Target, a DUF1491 family protein from Rhodospirillales: MDSVSWDEERIASHVWIMAGIRSSNQRGIPAMLRHRGEAMSGLLLLKIALLDGTARAYTQQRDLDGRLGWMGVPRDEALPEPEIEAYLERTLARDPDLWLVEVEDPQGRNPFAETALG

Starting nanobody, numbered sequentially along the chain: QVQLVESGGGLVQAGDSLRLSCAASGLTSSIFVMGWFRQAPGREREFVASILVDDGTTYGTDSVKGRFAISRDNAKNTMYLQMNSLKPEDTAVYYCAAVEFIPPFNLKAYWGQGTQVTVSS

Structure prediction before any mutation:
Amino acid sequence: MDSVSWDEERIASHVWIMAGIRSSNQRGIPAMLRHRGEAMSGLLLLKIALLDGTARAYTQQRDLDGRLGWMGVPRDEALPEPEIEAYLERTLARDPDLWLVEVEDPQGRNPFAETALG
Amino acid sequence: QVQLVESGGGLVQAGDSLRLSCAASGLTSSIFVMGWFRQAPGREREFVASILVDDGTTYGTDSVKGRFAISRDNAKNTMYLQMNSLKPEDTAVYYCAAVEFIPPFNLKAYWGQGTQVTVSS
């Protein structure tokens, strides 16, 4: 297995994440990069602002089959935005290799789940 | 459709500088990132640096940090790698690469043929 590649099967984190941001914006779901993680293999921490003072957050995880999964953090629910922000700040302090993307969507859609069909 | 041509490689002494160029041609309007990889004999190809087309944001591997700088001339669809303070361990074939974004979320990589950089002493 190649250790570093831009080929479709081994896409670097910075390529995949920035493509996902572009795709989300093209679909009318605003997305922006908030924290730059490790370029080749950093995992994604996603905030979805619901635009009502609350947000949801997700951490990226892979199962044993390598399929991309999402886990709601700190809990799988919408929480007050200050609580989500405190969690994100602590998480990034512990692991600065993580990427942080913020999405604005009142429907709470995860645009990376919709585009990460592989 | 997209073609990448590297130039600027050669034989230099440790401590010297080189500037590599990568000219992109063909249907280049959908390229959203370009970058450099290198491969030394007996080793796997490794990432060196990249640049986003839209805003010029760059990424680079730690081993070249502070010595190599990536840049891009939008008008010419040409990317550069300025390599300063070269060391023998920088000896490798350097490849230009680009990724095309194809809506809604398809990615296609293109690779150049490579240019040799050899750093002696």

All structures and outcomes below were computed, and none was measured in an experiment.

## Variant 1: V33W and F101S

The starting design, which served as the first reference, received V33W in CDR1 and F101S in CDR3. Val33 had rested against target Trp6 and Val15, and Phe101 against target Ala19, Arg22, Ser23 and Gln26. Predicted binding was greatly reduced, and the nanobody could not be placed reliably. Crowding by tryptophan or loss of the phenyl ring could have been responsible.

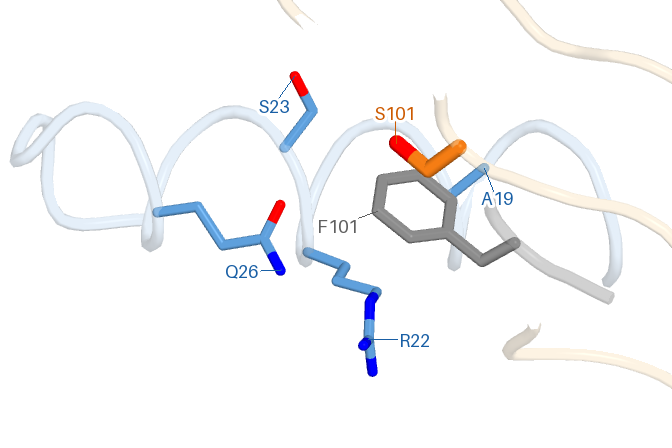
F101S near target Ala19, Arg22, Ser23 and Gln26, with the old side chain gray, the new one orange and target residues blue. Dashes in these pictures mark polar contacts in a single prediction; some don't hold up in repeat predictions, and the text doesn't count them.

## Variant 2: A109Y

A109Y put an aromatic ring in CDR3 where alanine had touched target Trp6. Computed binding went down sharply. No dependable model of the complex emerged, possibly because tyrosine did not fit the space that a methyl group had occupied.

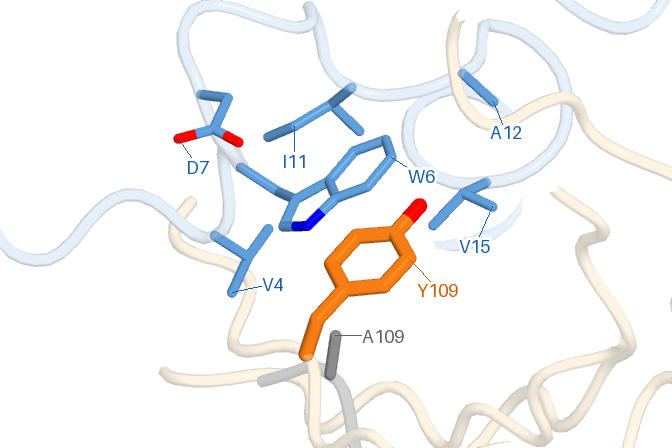
A109Y among target Val4, Trp6, Asp7, Ile11, Ala12 and Val15.

## Variant 3: S50V

Ser50 in CDR2 lay against target Trp6 and hydrogen-bonded to target His14. With S50V, predicted binding was much reduced, and the arrangement of the complex became uncertain. Valine is bulkier than serine and has no hydroxyl, so it may have crowded the site while removing the hydrogen bond.

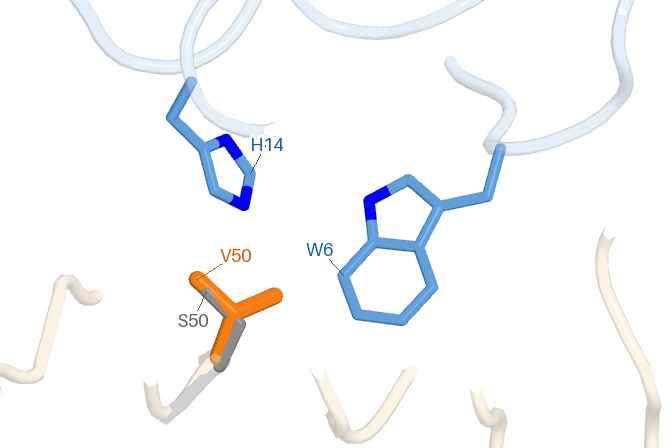
S50V laid onto the reference pose, beside target Trp6 and His14.

## Variant 4: L107S

The replacement L107S shortened a CDR3 side chain that had contacted target Ile11 and Ala19. Computed binding went far down, leaving no trustworthy pose. A small polar serine was probably a poor substitute for leucine against these nonpolar residues.

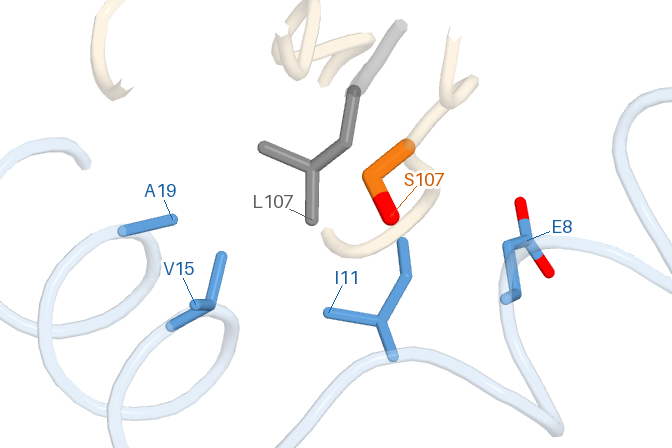
L107S with target Glu8, Ile11, Val15 and Ala19.

## Variant 5: Y59W

Y59W enlarged the CDR2 ring that sat against target His14, Arg36, Ala39 and Trp99. Predicted binding was greatly improved. Trp59 kept all those partners and also reached target Met18, although framework Phe37 lost contact with target Ser5. The broader indole likely covered this patch of aromatic and aliphatic groups more completely. This variant became the reference.

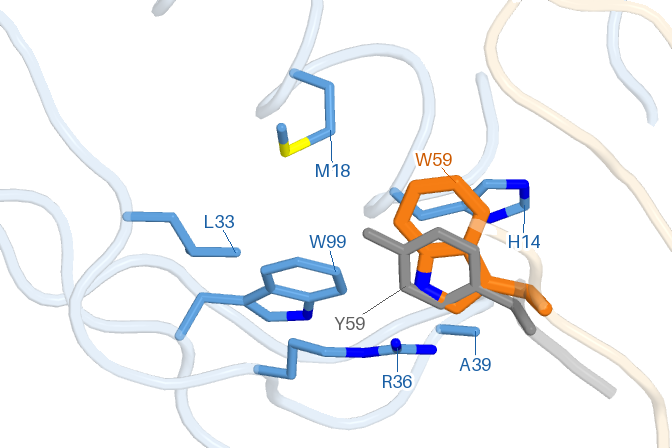
Y59W among target His14, Met18, Leu33, Arg36, Ala39 and Trp99.

## Variant 6: A109Y

A109Y was next made in the Trp59 reference, where Ala109 touched target Trp6 and Asp7. Computed binding went down. Tyr109 only grazed target Ile11 and Val15. Binder Phe37 and Ala97 came away from target Trp6, and binder Val33 from target Val15, suggesting that the ring disturbed nearby packing while offering little in return.

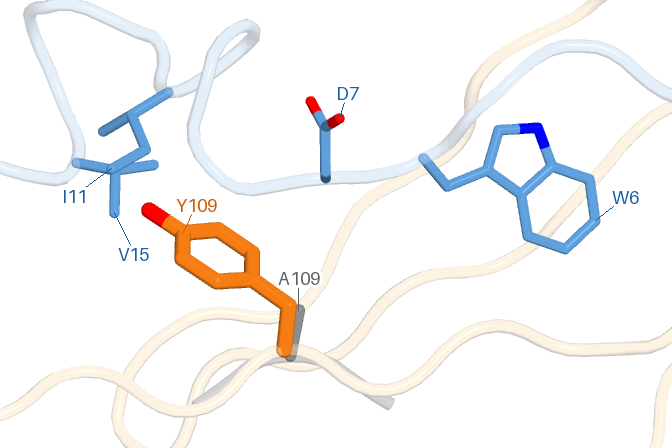
A109Y beside target Trp6, Asp7, Ile11 and Val15.

## Variant 7: W59Y and F101L

This variant combined W59Y with F101L. Trp59 had covered target His14, Met18, Arg36, Ala39 and Trp99, while Phe101 lay on target Ala19, Arg22 and Ser23. The pair strongly reduced predicted binding.

Tyr59 no longer reached target Met18, and both Leu101 and binder Leu107 lacked contact with target Ala19. Binder Ser29 gained a backbone hydrogen bond to target Arg22. Undoing Y59W plausibly explained much of the drop, but the share due to Leu101 remained unclear.

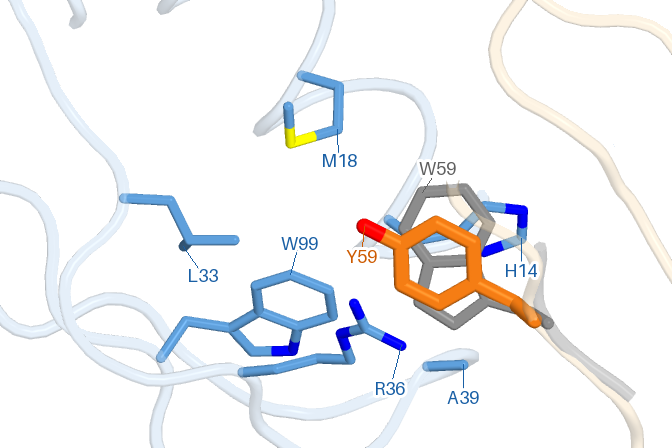
W59Y with target His14, Met18, Leu33, Arg36, Ala39 and Trp99.

## Variant 8: P104F

In CDR3, Pro104 made a backbone hydrogen bond to target Ser23. After P104F, computed binding went down. Phe104 held no lasting contact with the target. Because the lost bond had come from the backbone, proline's rigidity may have been holding the loop in the shape needed to make it.

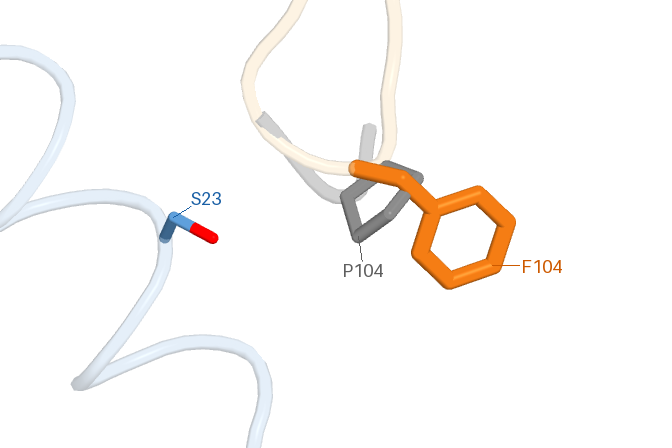
P104F next to target Ser23.

## Variant 9: D54S

D54S removed the CDR2 carboxylate that formed a salt bridge with target Arg22. Predicted binding was essentially unchanged. Ser54 found no stable partner, and binder Phe32 lost contact with target Val15. The salt bridge perhaps gave little net benefit, as is common when water competes for the charges. The reference kept Asp54.

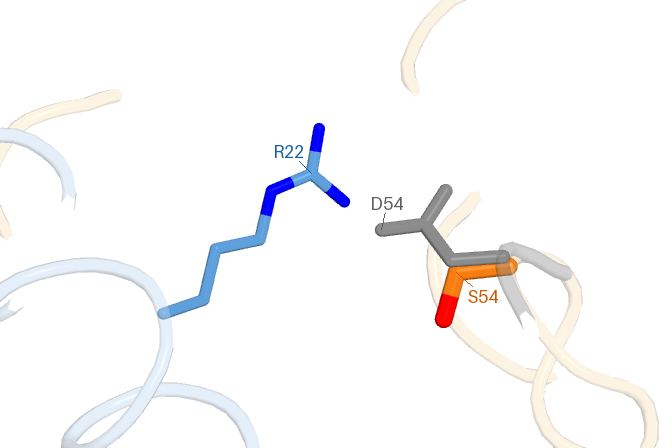
D54S next to target Arg22.

## Variant 10: V99A

Binder Val99 in CDR3, which touched target Trp6 and Val15, was trimmed by V99A. Computed binding went down steeply. Ala99 retained only the Trp6 contact, and binder Leu107 traded target Ala19 for Val15. Binder Phe101 also left target Arg22, and binder Pro104 lost its bond to target Ser23. Valine therefore seemed to support the seating of the wider loop.

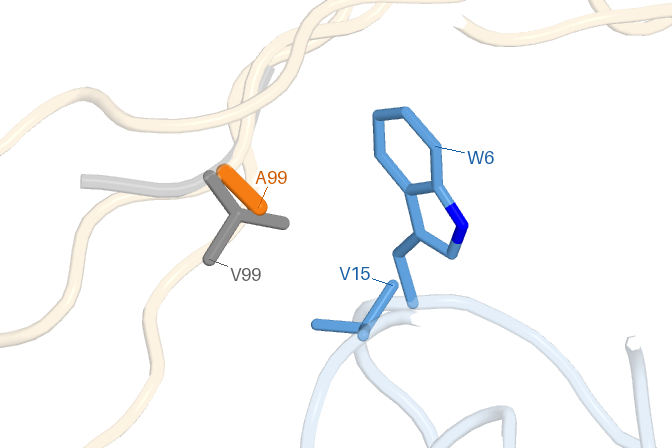
V99A beside target Trp6 and Val15.

## Variant 11: S50L

S50L placed leucine where serine had contacted target Trp6 and hydrogen-bonded to target His14. A large reduction in predicted binding followed, with no reliable placement of the nanobody. As with valine, a bigger nonpolar group probably did not suit the confined position beside the histidine.

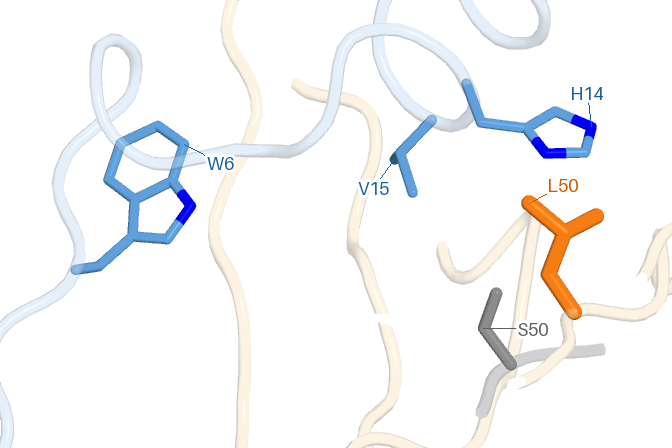
S50L near target Trp6, His14 and Val15.

## Variant 12: P103A

P103A changed a CDR3 proline that only brushed target Gln26. Predicted binding was reduced. Ala103 made no persistent contact, and the backbone hydrogen bond between neighbouring Pro104 and target Ser23 disappeared. Pro103 likely contributed by restraining the loop, a role that requires little direct contact.

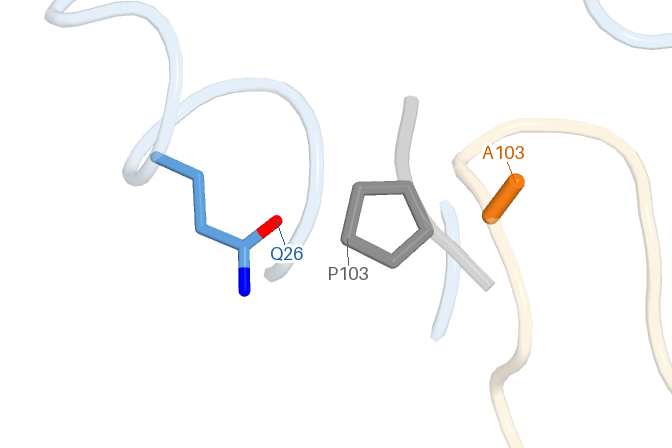
P103A next to target Gln26.

## Variant 13: G35F and F105I

G35F in CDR1 was paired with F105I in CDR3. Gly35 had lain just within reach of target Trp6, while Phe105 packed against target Trp16, Ala19, Gly20, Ser23 and Thr115. Computed binding went down by a wide margin.

Phe35 met target Trp6, His14 and Val15, but Ile105 only skimmed target Ser23, Glu114 and Thr115. Binder Ala97, Val99 and Leu107 lost target Trp6, Val15 and Ala19, respectively. Added bulk at 35, the missing ring at 105, or both could have caused the decline.

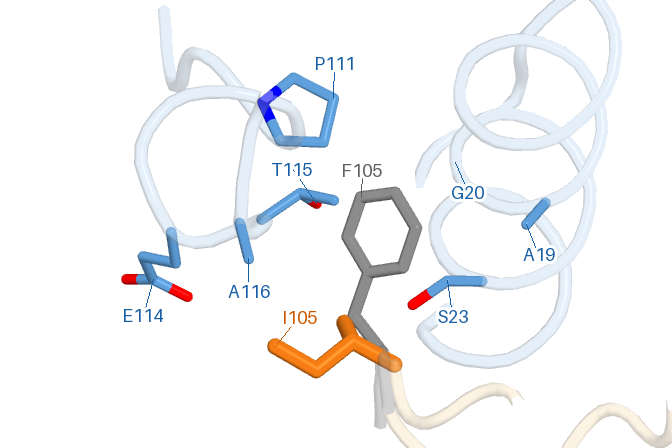
F105I among target Ala19, Gly20, Ser23, Pro111, Glu114, Thr115 and Ala116.

## Variant 14: G35A

G35A added just a methyl group to the glycine that lightly touched target Trp6. This greatly reduced predicted binding. Ala35 had no consistent target contact, and binder Ala97 lost target Trp6. These small changes did not explain so large an effect, though the position may have needed glycine's minimal size or backbone freedom.

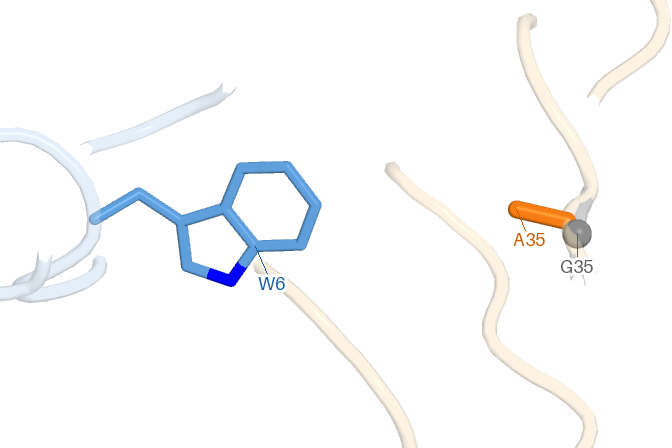
G35A next to target Trp6.

## Variant 15: V33I and F101L

V33I and F101L were made together. Val33 had contacted target Trp6 and Val15, and Phe101 target Ala19, Arg22 and Ser23. Computed binding went up, and both replacements joined Trp59 in the reference.

Of those target partners, Ile33 kept Val15, and Leu101 kept Arg22 and Ser23. No new contact accounted for the gain. A closer nonpolar fit was possible, but neither replacement was tested alone, so neither could be credited.

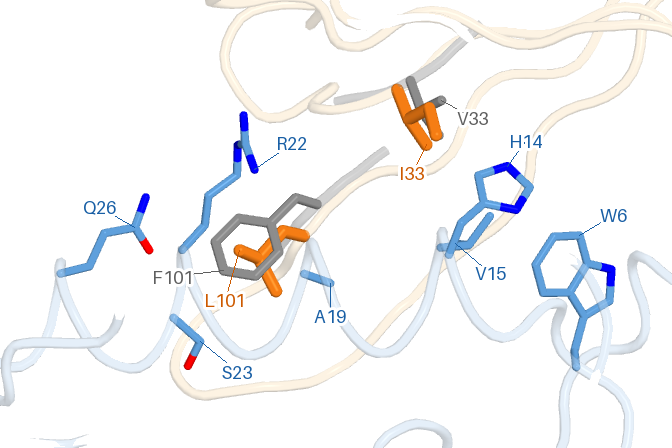
V33I and F101L with target Trp6, His14, Val15, Ala19, Arg22, Ser23 and Gln26.

## Variant 16: W59Q

W59Q substituted a flexible amide for the indole that lay on target His14, Met18, Arg36, Ala39 and Trp99. Predicted binding was severely reduced. The nanobody shifted, and Gln59 held only His14. Binder Phe47 gained target Ala39, but binder Phe32 and Leu52 lost target Val15 and Met18, respectively, and binder Thr58 lost its backbone bond to target Arg36. The large ring had apparently anchored this side of the interface.

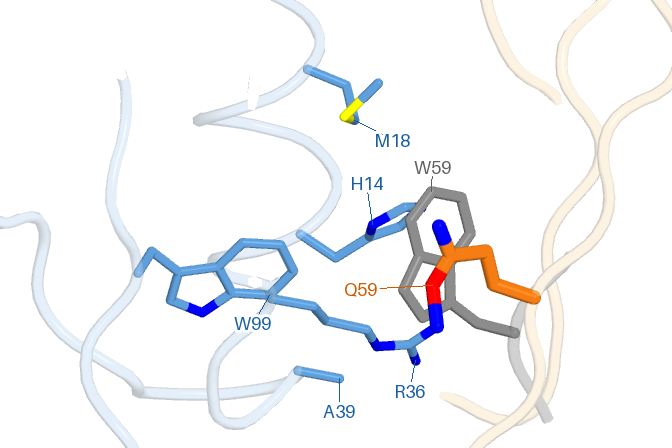
W59Q among target His14, Met18, Arg36, Ala39 and Trp99.

## Variant 17: N106K

Asn106 in CDR3 made glancing contact with Ala116, Leu117 and Gly118 at the target's C-terminus. With N106K, predicted binding was improved. Lys106 had no settled partner, so the contacts did not explain the result. Longer-range attraction to acidic target groups was one untested possibility. Lys106 was carried into the reference.

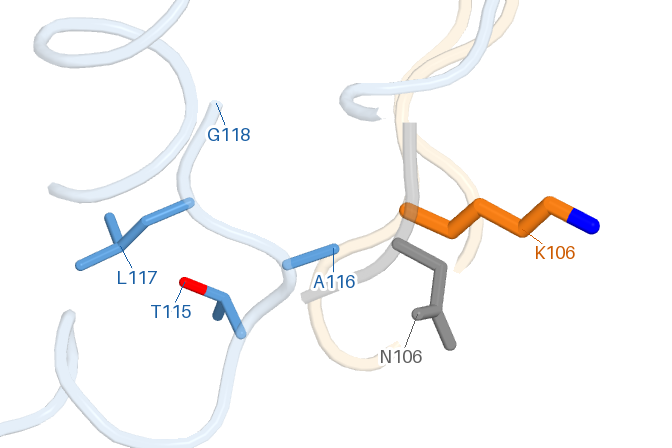
N106K near target Thr115, Ala116, Leu117 and Gly118.

## Variant 18: L101I

L101I exchanged leucine, which in this reference rested on target Arg22, for its isomer. Computed binding went down. Ile101 contacted target Ala19 instead, and binder Asp55 formed a salt bridge with Arg22, while binder Phe105 lost target Trp16 and Phe112. Branching closer to the backbone may have nudged CDR3 enough to loosen Phe105.

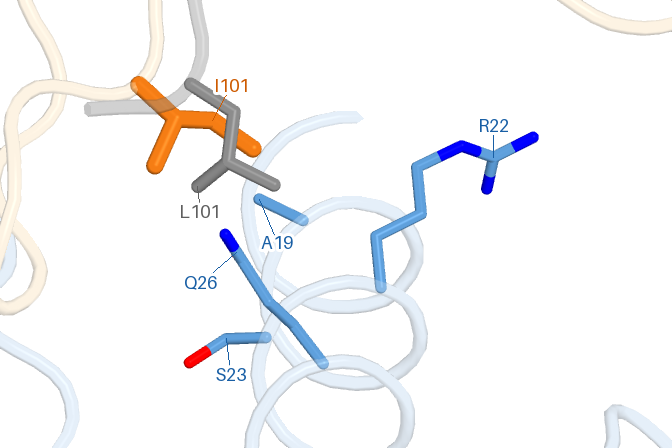
L101I beside target Ala19, Arg22, Ser23 and Gln26.

## Variant 19: S50Y

S50Y introduced a larger hydroxyl-bearing residue where serine had hydrogen-bonded to target His14. Predicted binding was heavily reduced. Tyr50 still bonded to His14 and also packed against it, but the nanobody moved. Framework Phe37 and Phe47 picked up target Ala12, and Phe37 also reached target Met40. Meanwhile, binder Trp59 lost target Met18 and Arg36, and binder Thr58 lost its bond to Arg36. Taken with valine and leucine, this suggested that position 50 had to stay small.

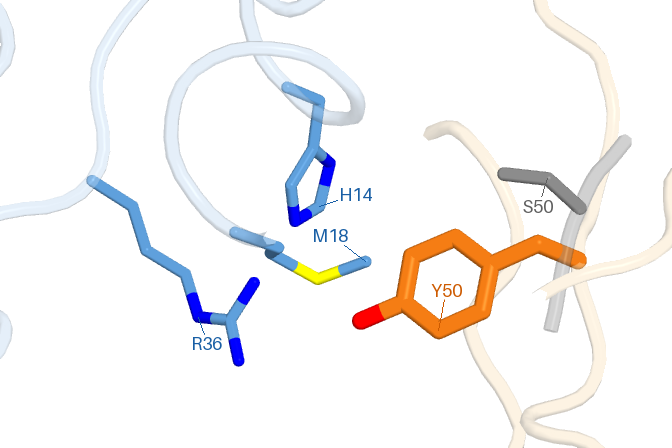
S50Y near target His14, Met18 and Arg36.

## Final design

The best design was variant 17, carrying V33I, Y59W, F101L and N106K. Its predicted binding was greatly improved over the start, and its interface was modelled with confidence.

Final sequence: QVQLVESGGGLVQAGDSLRLSCAASGLTSSIFIMGWFRQAPGREREFVASILVDDGTTWGTDSVKGRFAISRDNAKNTMYLQMNSLKPEDTAVYYCAAVELIPPFKLKAYWGQGTQVTVSS

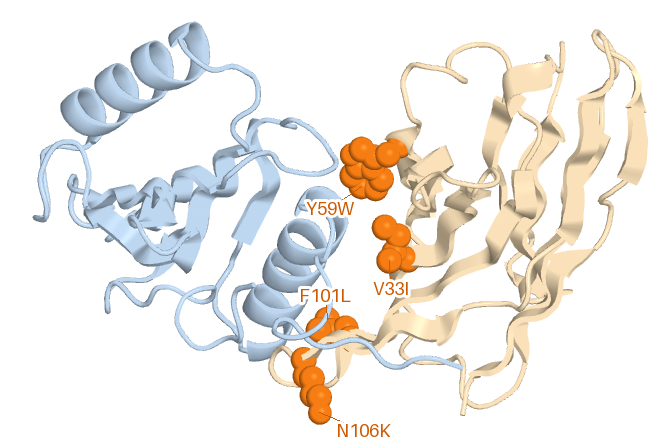
The whole final complex, with the target pale blue, the binder pale orange and the side chains that differ from the start as orange spheres.

## What the predictions favored

The preferred binder covered the target's helical face from His14 to Ser23 with mostly nonpolar side chains. The clearest gain came from tryptophan at binder position 59, spanning target His14, Met18, Arg36, Ala39 and Trp99. Tyrosine and glutamine served far less well there. Nearby, the predictions favored a small serine at 50, bonded to target His14, and glycine at 35. Binder Phe32, Phe47, Leu52 and the Thr58 backbone also made contacts but were never varied.

In CDR3, the models favored valine at 99 against target Val15, leucine at 107 against target Ala19, and prolines at 103 and 104, which probably positioned the backbone for target Ser23. Binder Phe105 packed broadly, though it was only changed as part of a pair. Isoleucine at 33 and leucine at 101 were favored together, as was lysine at 106 on its own. The salt bridge from binder Asp54 appeared dispensable.

The predictions argued against added bulk at binder positions 35, 50 and 109, shorter side chains at 99 and 107, isoleucine in place of leucine at 101, and removal of either proline.